# Mutating a minibinder against a putative pyridoxamine 5'-phosphate oxidase domain

The target is an Actinomycetota protein containing a putative pyridoxamine 5'-phosphate oxidase domain; the sequence may cover only one domain. The site consists mainly of β-strands, with adjoining loops. All structures and binding effects here are computed, not measured.

Target sequence: MGIAPLSIPVEPHDIGQQLHDRPFSYLITVCDGRSHVVALVPEVDGAVLRFVSTGKTSRRDVEANPFVTVVWPPSETSEYSLIADGRATVNGEGLSIVVGRAVLHRPA

Starting binder: MISEETFRELLRALAYILRRNGENGDEFTFIPLSSEEFDELYDQFLRNFDPDDESATIEFGGRTIDFSAN

Predicted starting complex, target first:
């Protein structure tokens, strides 16, 4: 019986294939020593994540620092979290994120 | 309100984010939390939880982390 890897790379445009059992995500934004975490559900289009609406803090953070992380927690069928790092742009009352890197990650 | 299990997974993800080196080519490193460390952070979360806003603030990894419902 082999040891399952701690991290498994996911191609950004394949993120949607990992989401069938993951009903929500956490959007993590950063501004100068503070991080803001909010539970939201994105629309997924290949390597692009779209939050149609977010709170004002998430948008303000993105205007100051566009690099964001989205985490889908483990599900009933997987002990791995899905973690996507990307560059966000404010779009109306929400955000669009171009994912540059994604990984399935589990604790040791 | 965020469950204890979900909070634990969020802390694990945040530890990963805070400790990863560079953007590419670096080994991903997960920083384990002891049961005692987790309990202290979760207690901090619960003490700081504002039910009207469904939000809380904790200190983790030398940063202030704001949790909110939306």
């Amino acid at each position: 019986m082999g040891i399952a890897p701690l991290s498994i790379p996911v191609e950004p445009h394949d993120i949607g294939q990992q989401l069938h059992d993951r009903p929500f995500s956490y959007l993590i934004t950063v501004c100068d020593g503070r991080s803001h975490v909010v539970a939201l559900v994105p629309e997924v289009d290949g390597a692009v994540l779209r939050f149609v609406s977010t709170g004002k803090t998430s948008r303000r953070d993105v205007e100051a620092n566009p690099f964001v992380t989205v985490v889908w927690p483990p599900s009933e069928t997987s002990e791995y979290s899905l973690i996507a790092d990307g560059r966000a742009t404010v779009n109306g009352e929400g955000l669009s994120i171009v994912v540059g890197r994604a990984v399935l990650h589990r604790p040791a | 309100m965020i469950s204890e299990e979900t909070f634990r997974e969020l802390l694990r993800a945040l530890a990963y984010i805070l400790r990863r080196n560079g953007e590419n080519g670096d080994e991903f490193t997960f920083i384990p939390l002891s049961s005692e460390e987790f309990d202290e952070l979760y207690d901090q979360f619960l003490r700081n939880f504002d039910p009207d806003d469904e939000s809380a603030t904790i200190e983790f990894g030398g940063r202030t982390i704001d949790f909110s419902a939306n």

The 70-residue starting design has no reliably modelled binding position. Each trial mutates the best design so far, called the parent. Mutated residues belong to the binder, and their contact partners to the target.

## 1. L10I/F28L

Leu10 lies in the first helix and Phe28 in a loop, neither with assignable contacts. The variant ranks about level with the parent, which is retained. These hydrophobic exchanges leave the placement uncertain.

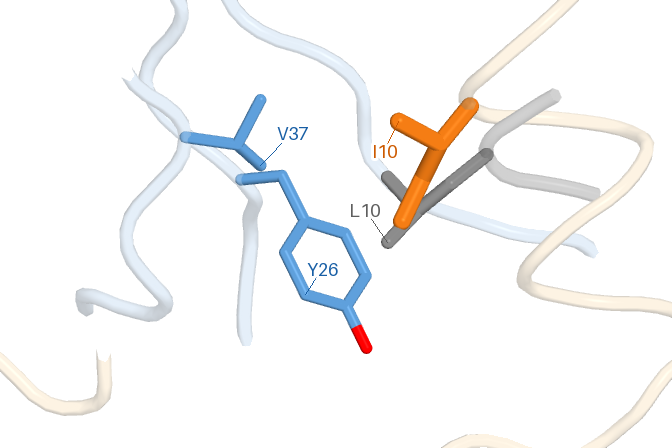
L10I near target Tyr26 and Val37, with the old side chain gray, the new one orange and target residues blue. The close-ups each come from a single predicted structure, whose polar contacts are dashed; a bond that most other predictions lack is treated as absent in the text.

## 2. A13D

Ala13, in the first helix, also has no assignable partner. The modelled interface improves greatly, and this variant becomes the parent. Asp13 packs against target Val71 and hydrogen-bonds to Ser81. Its carboxylate can accept a bond from the serine hydroxyl, as alanine cannot, which probably helps fix the helix in place.

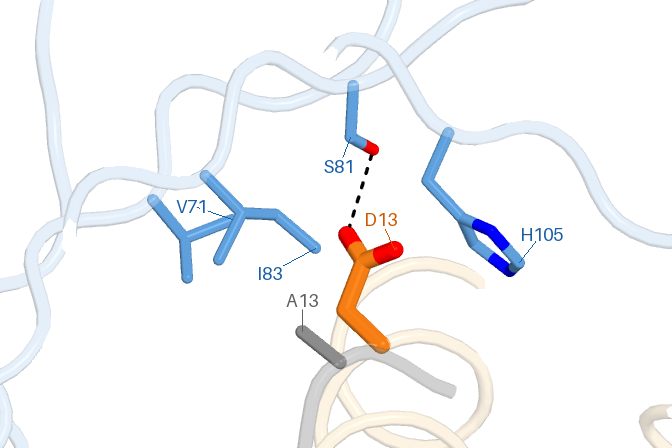
A13D with target Val71, Ser81, Ile83 and His105.

## 3. R63I/S68T

In the binder's second strand, Arg63 hydrogen-bonds to target Ser35, while Ser68 bonds to His36 and pairs backbones with Val37. The variant ranks far worse and is discarded. It has no dependable placement. Isoleucine lacks arginine's polar group and threonine adds a methyl beside the paired backbone, so either could be responsible.

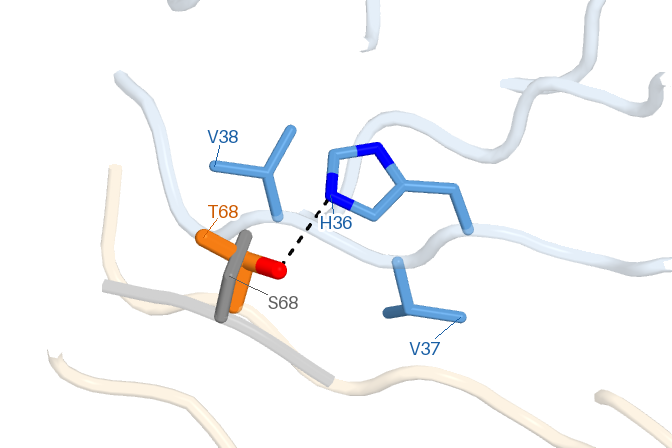
S68T with target His36, Val37 and Val38.

## 4. D13M/T57S/F67Y

Asp13 contacts target Val71 and Ser81, Thr57 in the first strand grazes Arg34, and Phe67 in the second rests on Val37. These mutations are predicted to destabilize the complex severely, so the parent stays. No clear binding position remains. Losing the Ser81 bond is a plausible cause, though the other mutations may contribute.

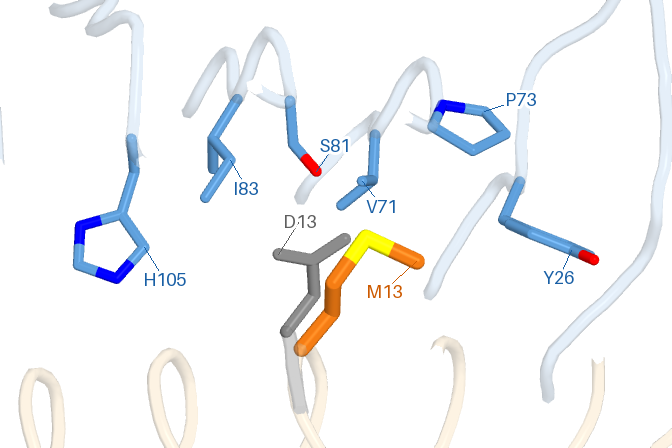
D13M with target Tyr26, Val71, Pro73, Ser81, Ile83 and His105.

## 5. D13L

Asp13, the partner of target Val71 and Ser81, now changes alone. The modelled interface deteriorates sharply, and aspartate is kept. The binder again lacks a reliable placement. Leucine is similarly shaped but nonpolar, suggesting that hydrophobic packing cannot replace the hydrogen bond here.

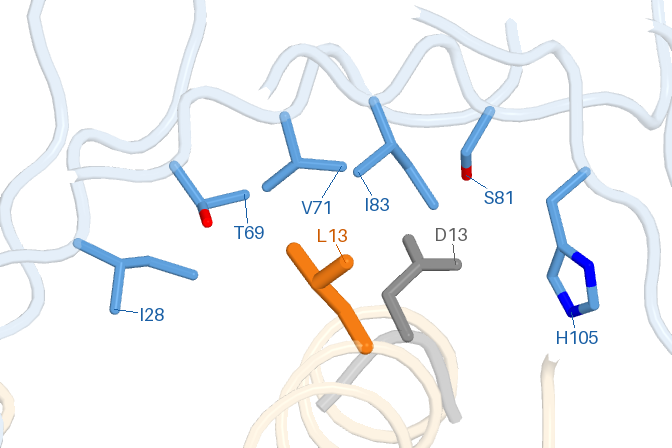
D13L with target Ile28, Thr69, Val71, Ser81, Ile83 and His105.

## 6. R63E/N70G

Arg63 bonds to target Ser35, and the terminal Asn70 lightly touches Val38, Leu40, Thr54 and Gly55. The pair is expected to hurt binding considerably and is dropped. Glu63 keeps a bond to Ser35 and packs on Gly33, while Gly70 bonds backbone to backbone with Gly55. These contacts do not explain the decline, though glutamate might repel nearby binder carboxylates.

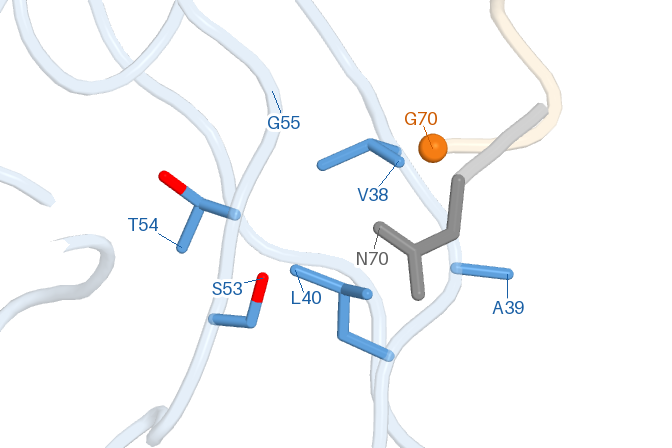
N70G with target Val38, Ala39, Leu40, Ser53, Thr54 and Gly55.

## 7. R12M/S68A

Helical Arg12 lies against target Pro107, and Ser68 bonds to His36 and the Val37 backbone. The variant ranks better and replaces the parent. Met12 still packs on Pro107. Ala68 keeps the backbone bond and packs on Val38, while binder Asp66 gains a bond to His36. Nonpolar side chains may suit the proline and valine better, but the contributions cannot be separated.

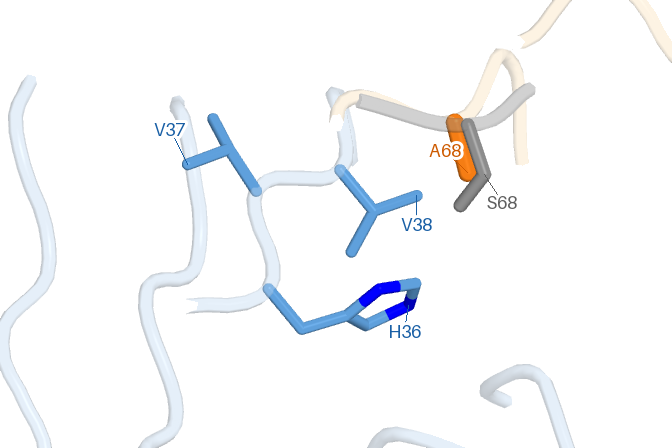
S68A with target His36, Val37 and Val38.

## 8. E9Q

Glu9, in the first helix, packs against target Pro74. Predicted binding is essentially unchanged, and the parent stands. Gln9 keeps the contact, although binder Asp13 loses packing with Ile83. The charge at position 9 appears to matter little.

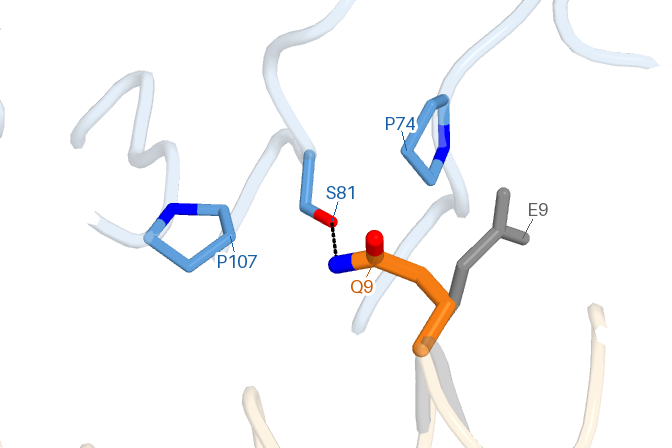
E9Q with target Pro74, Ser81 and Pro107.

## 9. Y16L/T64Q

Helical Tyr16 packs on target Ile83 and His105; Thr64 packs on Arg34 and pairs backbones with Ser35. The modelled interface deteriorates markedly, and neither mutation is kept. Leu16 retains only His105, and Gln64 only the backbone bond. Binder Arg20 also loses its packing on Arg101. New contacts from binder Leu14 to Ile28 and Ile65 to Ser35 apparently cannot offset these losses.

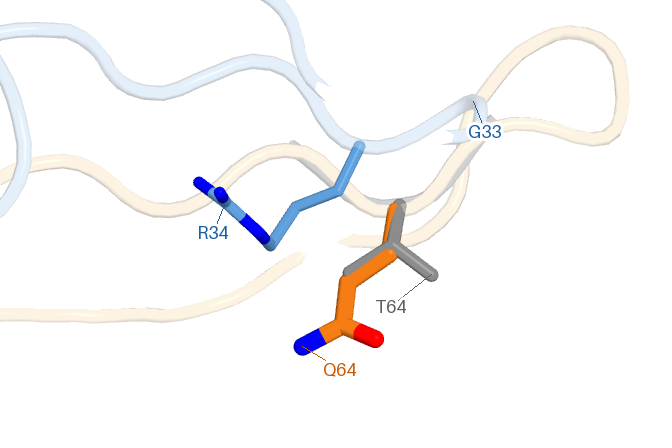
T64Q with target Gly33 and Arg34.

## 10. D13W/R63G/N70Y

Asp13 contacts target Val71, Ile83 and Ser81. Arg63 now only skims Val30, Gly33 and Ser35, and Asn70 brushes Val38, Leu40 and Gly55. Ranking far worse, the variant is set aside. Its placement is unresolved. Replacing aspartate with bulky tryptophan may be enough, consistent with trial 5, but is not tested alone.

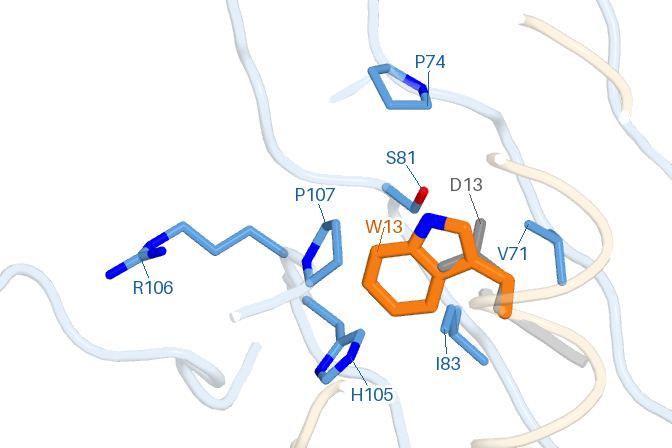
D13W, laid onto the parent's pose, with target Val71, Pro74, Ser81, Ile83, His105, Arg106 and Pro107.

## 11. I17W/N70Y

Helical Ile17 packs on target Thr69 and Ile83, while Asn70 lightly contacts Val38, Leu40 and Gly55. The mutations are predicted to destabilize the complex greatly and are rejected. Trp17 packs on Ile28 and Thr69 and bonds to Thr69, but both it and binder Asp13 lose Ile83. Tyr70 merely grazes His36, Val38 and Gly55. The large indole may shift the helix, although tyrosine could share responsibility.

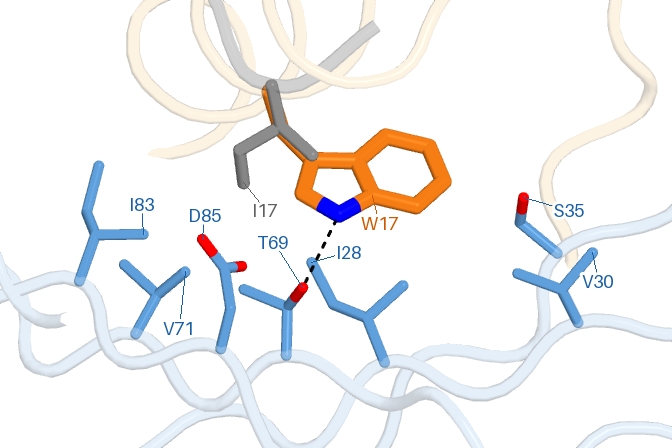
I17W with target Ile28, Val30, Ser35, Thr69, Val71, Ile83 and Asp85.

## 12. L18F/F30T

Neither helical Leu18 nor loop residue Phe30 consistently touches the target. The modelled interface improves, and both mutations carry forward. Phe18 just reaches target Ser35, and Thr30 has no regular partner. So little contact hardly explains the gain, which may arise within the binder's own fold.

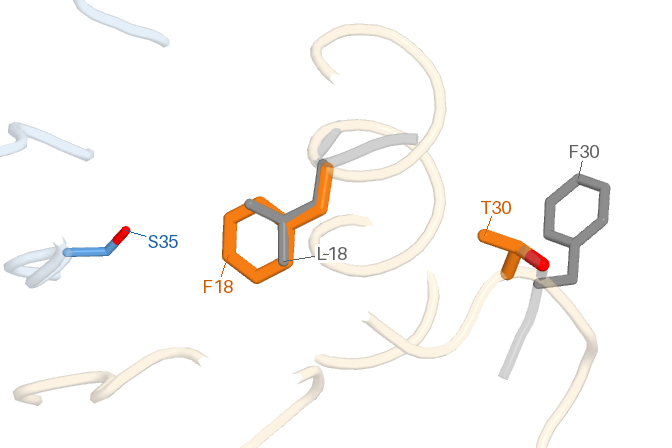
F30T and L18F with target Ser35.

## 13. L10R/R20L

Leu10 packs on target Tyr26. Arg20, in the same helix, forms a salt bridge with Asp85 and packs against the like-charged Arg101. The changes are expected to hurt binding badly, leaving the parent in place. The variant has no trustworthy placement. Putting charge at a hydrophobic contact and removing the salt bridge could each be damaging.

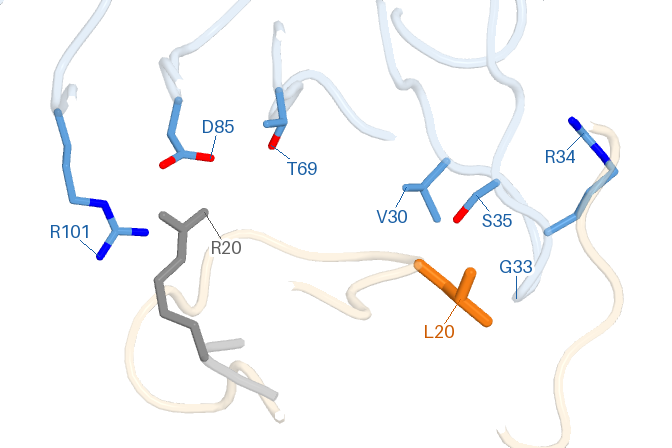
R20L, laid onto the parent's pose, with target Val30, Gly33, Arg34, Ser35, Thr69, Asp85 and Arg101.

## 14. R63Q/D66G

Arg63 grazes target Gly33. Asp66 packs on Arg34 and His36, forms a salt bridge with the former and a hydrogen bond with the latter, and pairs backbones with Ser35 and Val37. The variant ranks worse and is not adopted. Gln63 bonds to Ser35, but Gly66 keeps only the backbone bonds. Elsewhere, binder Leu14 and Ile65 gain packing while Asp13 loses Ile83. The missing carboxylate and glycine's flexibility are plausible causes.

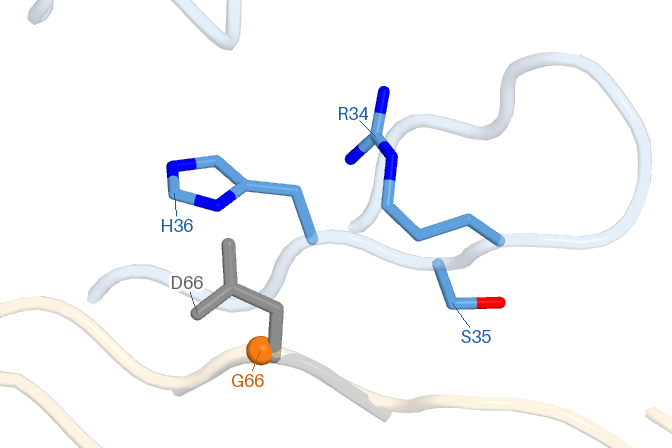
D66G with target Arg34, Ser35 and His36.

## 15. L14V

Helical Leu14 makes marginal contact with target Ile28. The mutation is predicted to destabilize the complex, so leucine stays. Val14 touches Ile28 just as lightly, and binder Ile65 and Ala68 gain packing on Ser35 and Val38. Contacts do not account for the result; valine's lower helix propensity might.

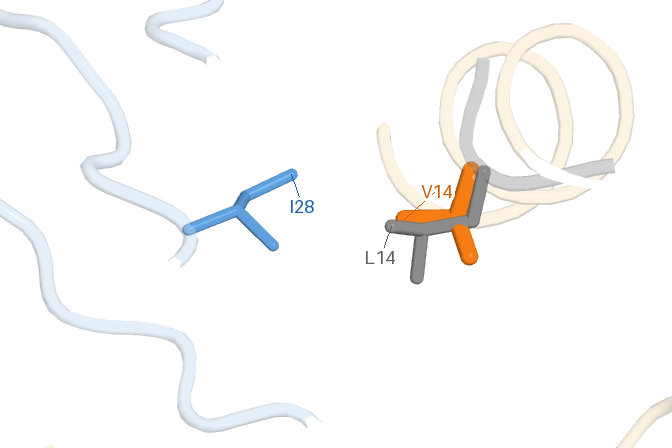
L14V with target Ile28.

## 16. I2L/E27N/I65V

Among the loop residues, Ile2 brushes target Tyr26 and Glu27 has no regular partner. Ile65, in the second strand, skims Ser35 and Val37. The combination is expected to help binding and becomes the parent. Leu2 and Asn27 behave like their predecessors, Val65 packs on Ser35, and binder Asp13 loses packing with Ile83. The smaller valine may seat the strand better, but its effect is not isolated.

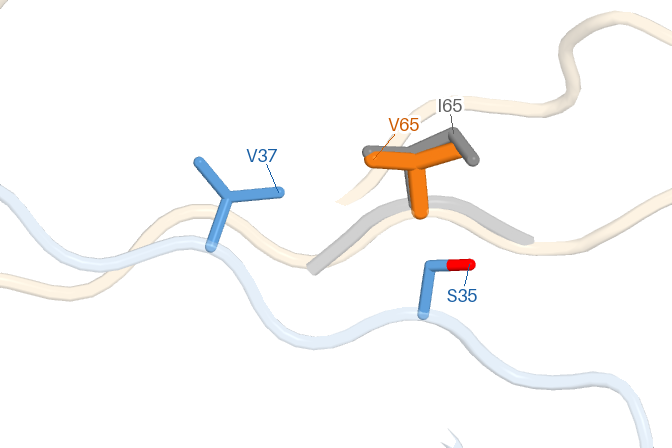
I65V with target Ser35 and Val37.

## 17. R63Y

Arg63 lightly touches target Val30, Gly33 and Ser35. The modelled interface deteriorates, and arginine is retained. Tyr63 makes no persistent contact, although binder Leu14 gains packing on Ile28. Arginine's sparse contacts explain little, and its length or charge may serve the binder itself.

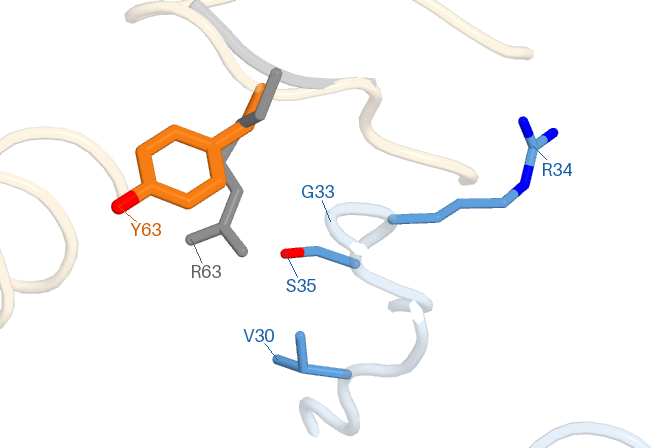
R63Y with target Val30, Gly33, Arg34 and Ser35.

## 18. R19K/G22R

Arg19, in the first helix, and Gly22, in the following loop, have no steady target partners. This variant ranks worse, so the parent remains. Neither new residue engages the target, leaving the decline unexplained by contacts. Glycine may allow a turn that arginine adopts less readily.

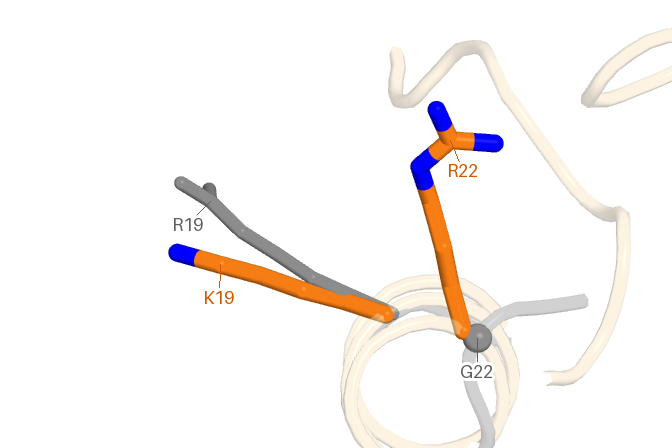
R19K and G22R, with no target residue close enough to be drawn.

## 19. L10I/M12S/R20K

Leu10 packs on target Tyr26 and Met12 on Pro107, while Arg20 bridges to Asp85 and lies against Arg101. A large destabilization of the complex is predicted, and the variant is discarded. Ile10 keeps its contact and binder Asp13 regains Ile83, but Ser12 scarcely reaches Pro107. Lys20 retains the salt bridge and stays near Arg101's charge without packing against it. Reduced packing at positions 12 and 20 is a likely cause.

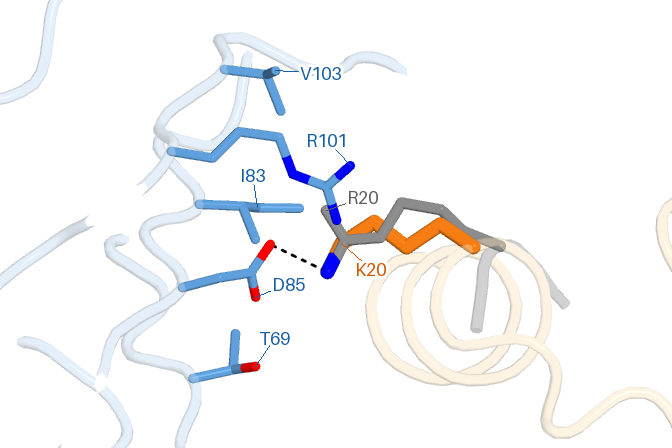
R20K with target Thr69, Ile83, Asp85, Arg101 and Val103.

## The final design and what the target favors

The best design comes from trial 16 and carries I2L/R12M/A13D/L18F/E27N/F30T/I65V/S68A. It ranks far better than the start, with a confidently modelled interface.

Final binder: MLSEETFRELLMDLAYIFRRNGENGDNFTTIPLSSEEFDELYDQFLRNFDPDDESATIEFGGRTVDFAAN

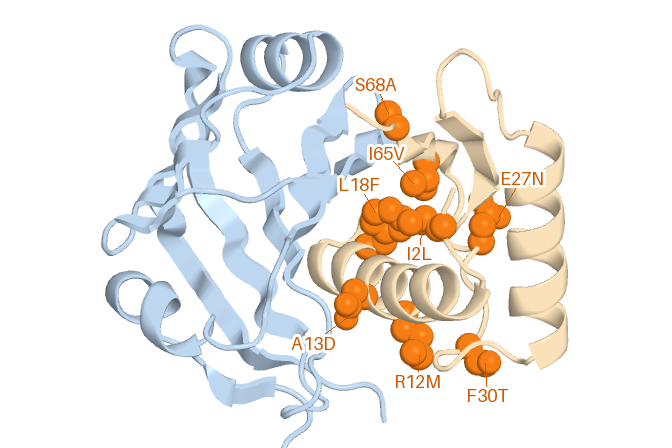
The final complex, with the target pale blue, the binder pale orange and side chains that differ from the start as orange spheres.

The predictions favor a helix lying across the target's strands. The clearest preference is at binder position 13, for a small hydrogen-bond acceptor, aspartate, facing target Ser81 beside Val71. Around it, the favored design places hydrophobic Leu10 on Tyr26, long nonpolar Met12 on Pro107, aromatic Tyr16 on Ile83 and His105, and aliphatic Ile17 on Thr69 and Ile83. Binder Arg20 supplies both a positive charge for Asp85 and packing against Arg101.

They also favor a binder strand whose positions 64, 66 and 68 pair backbones with target Ser35 and Val37. Acidic Asp66 complements Arg34 and His36, while Thr64 packs on Arg34, Val65 on Ser35 and Phe67 on Val37. Small alanine fits position 68, and the terminal Asn70 bonds to the backbone of target Gly55.

Single mutations argue against leucine at binder position 13, valine at 14 and tyrosine at 63. Combined mutations give weaker grounds to avoid smaller side chains at 12, 16 and 66, tryptophan at 17, charge at 10, and replacing Arg20 or Gly22. An added hydrogen bond does not by itself ensure better predicted binding.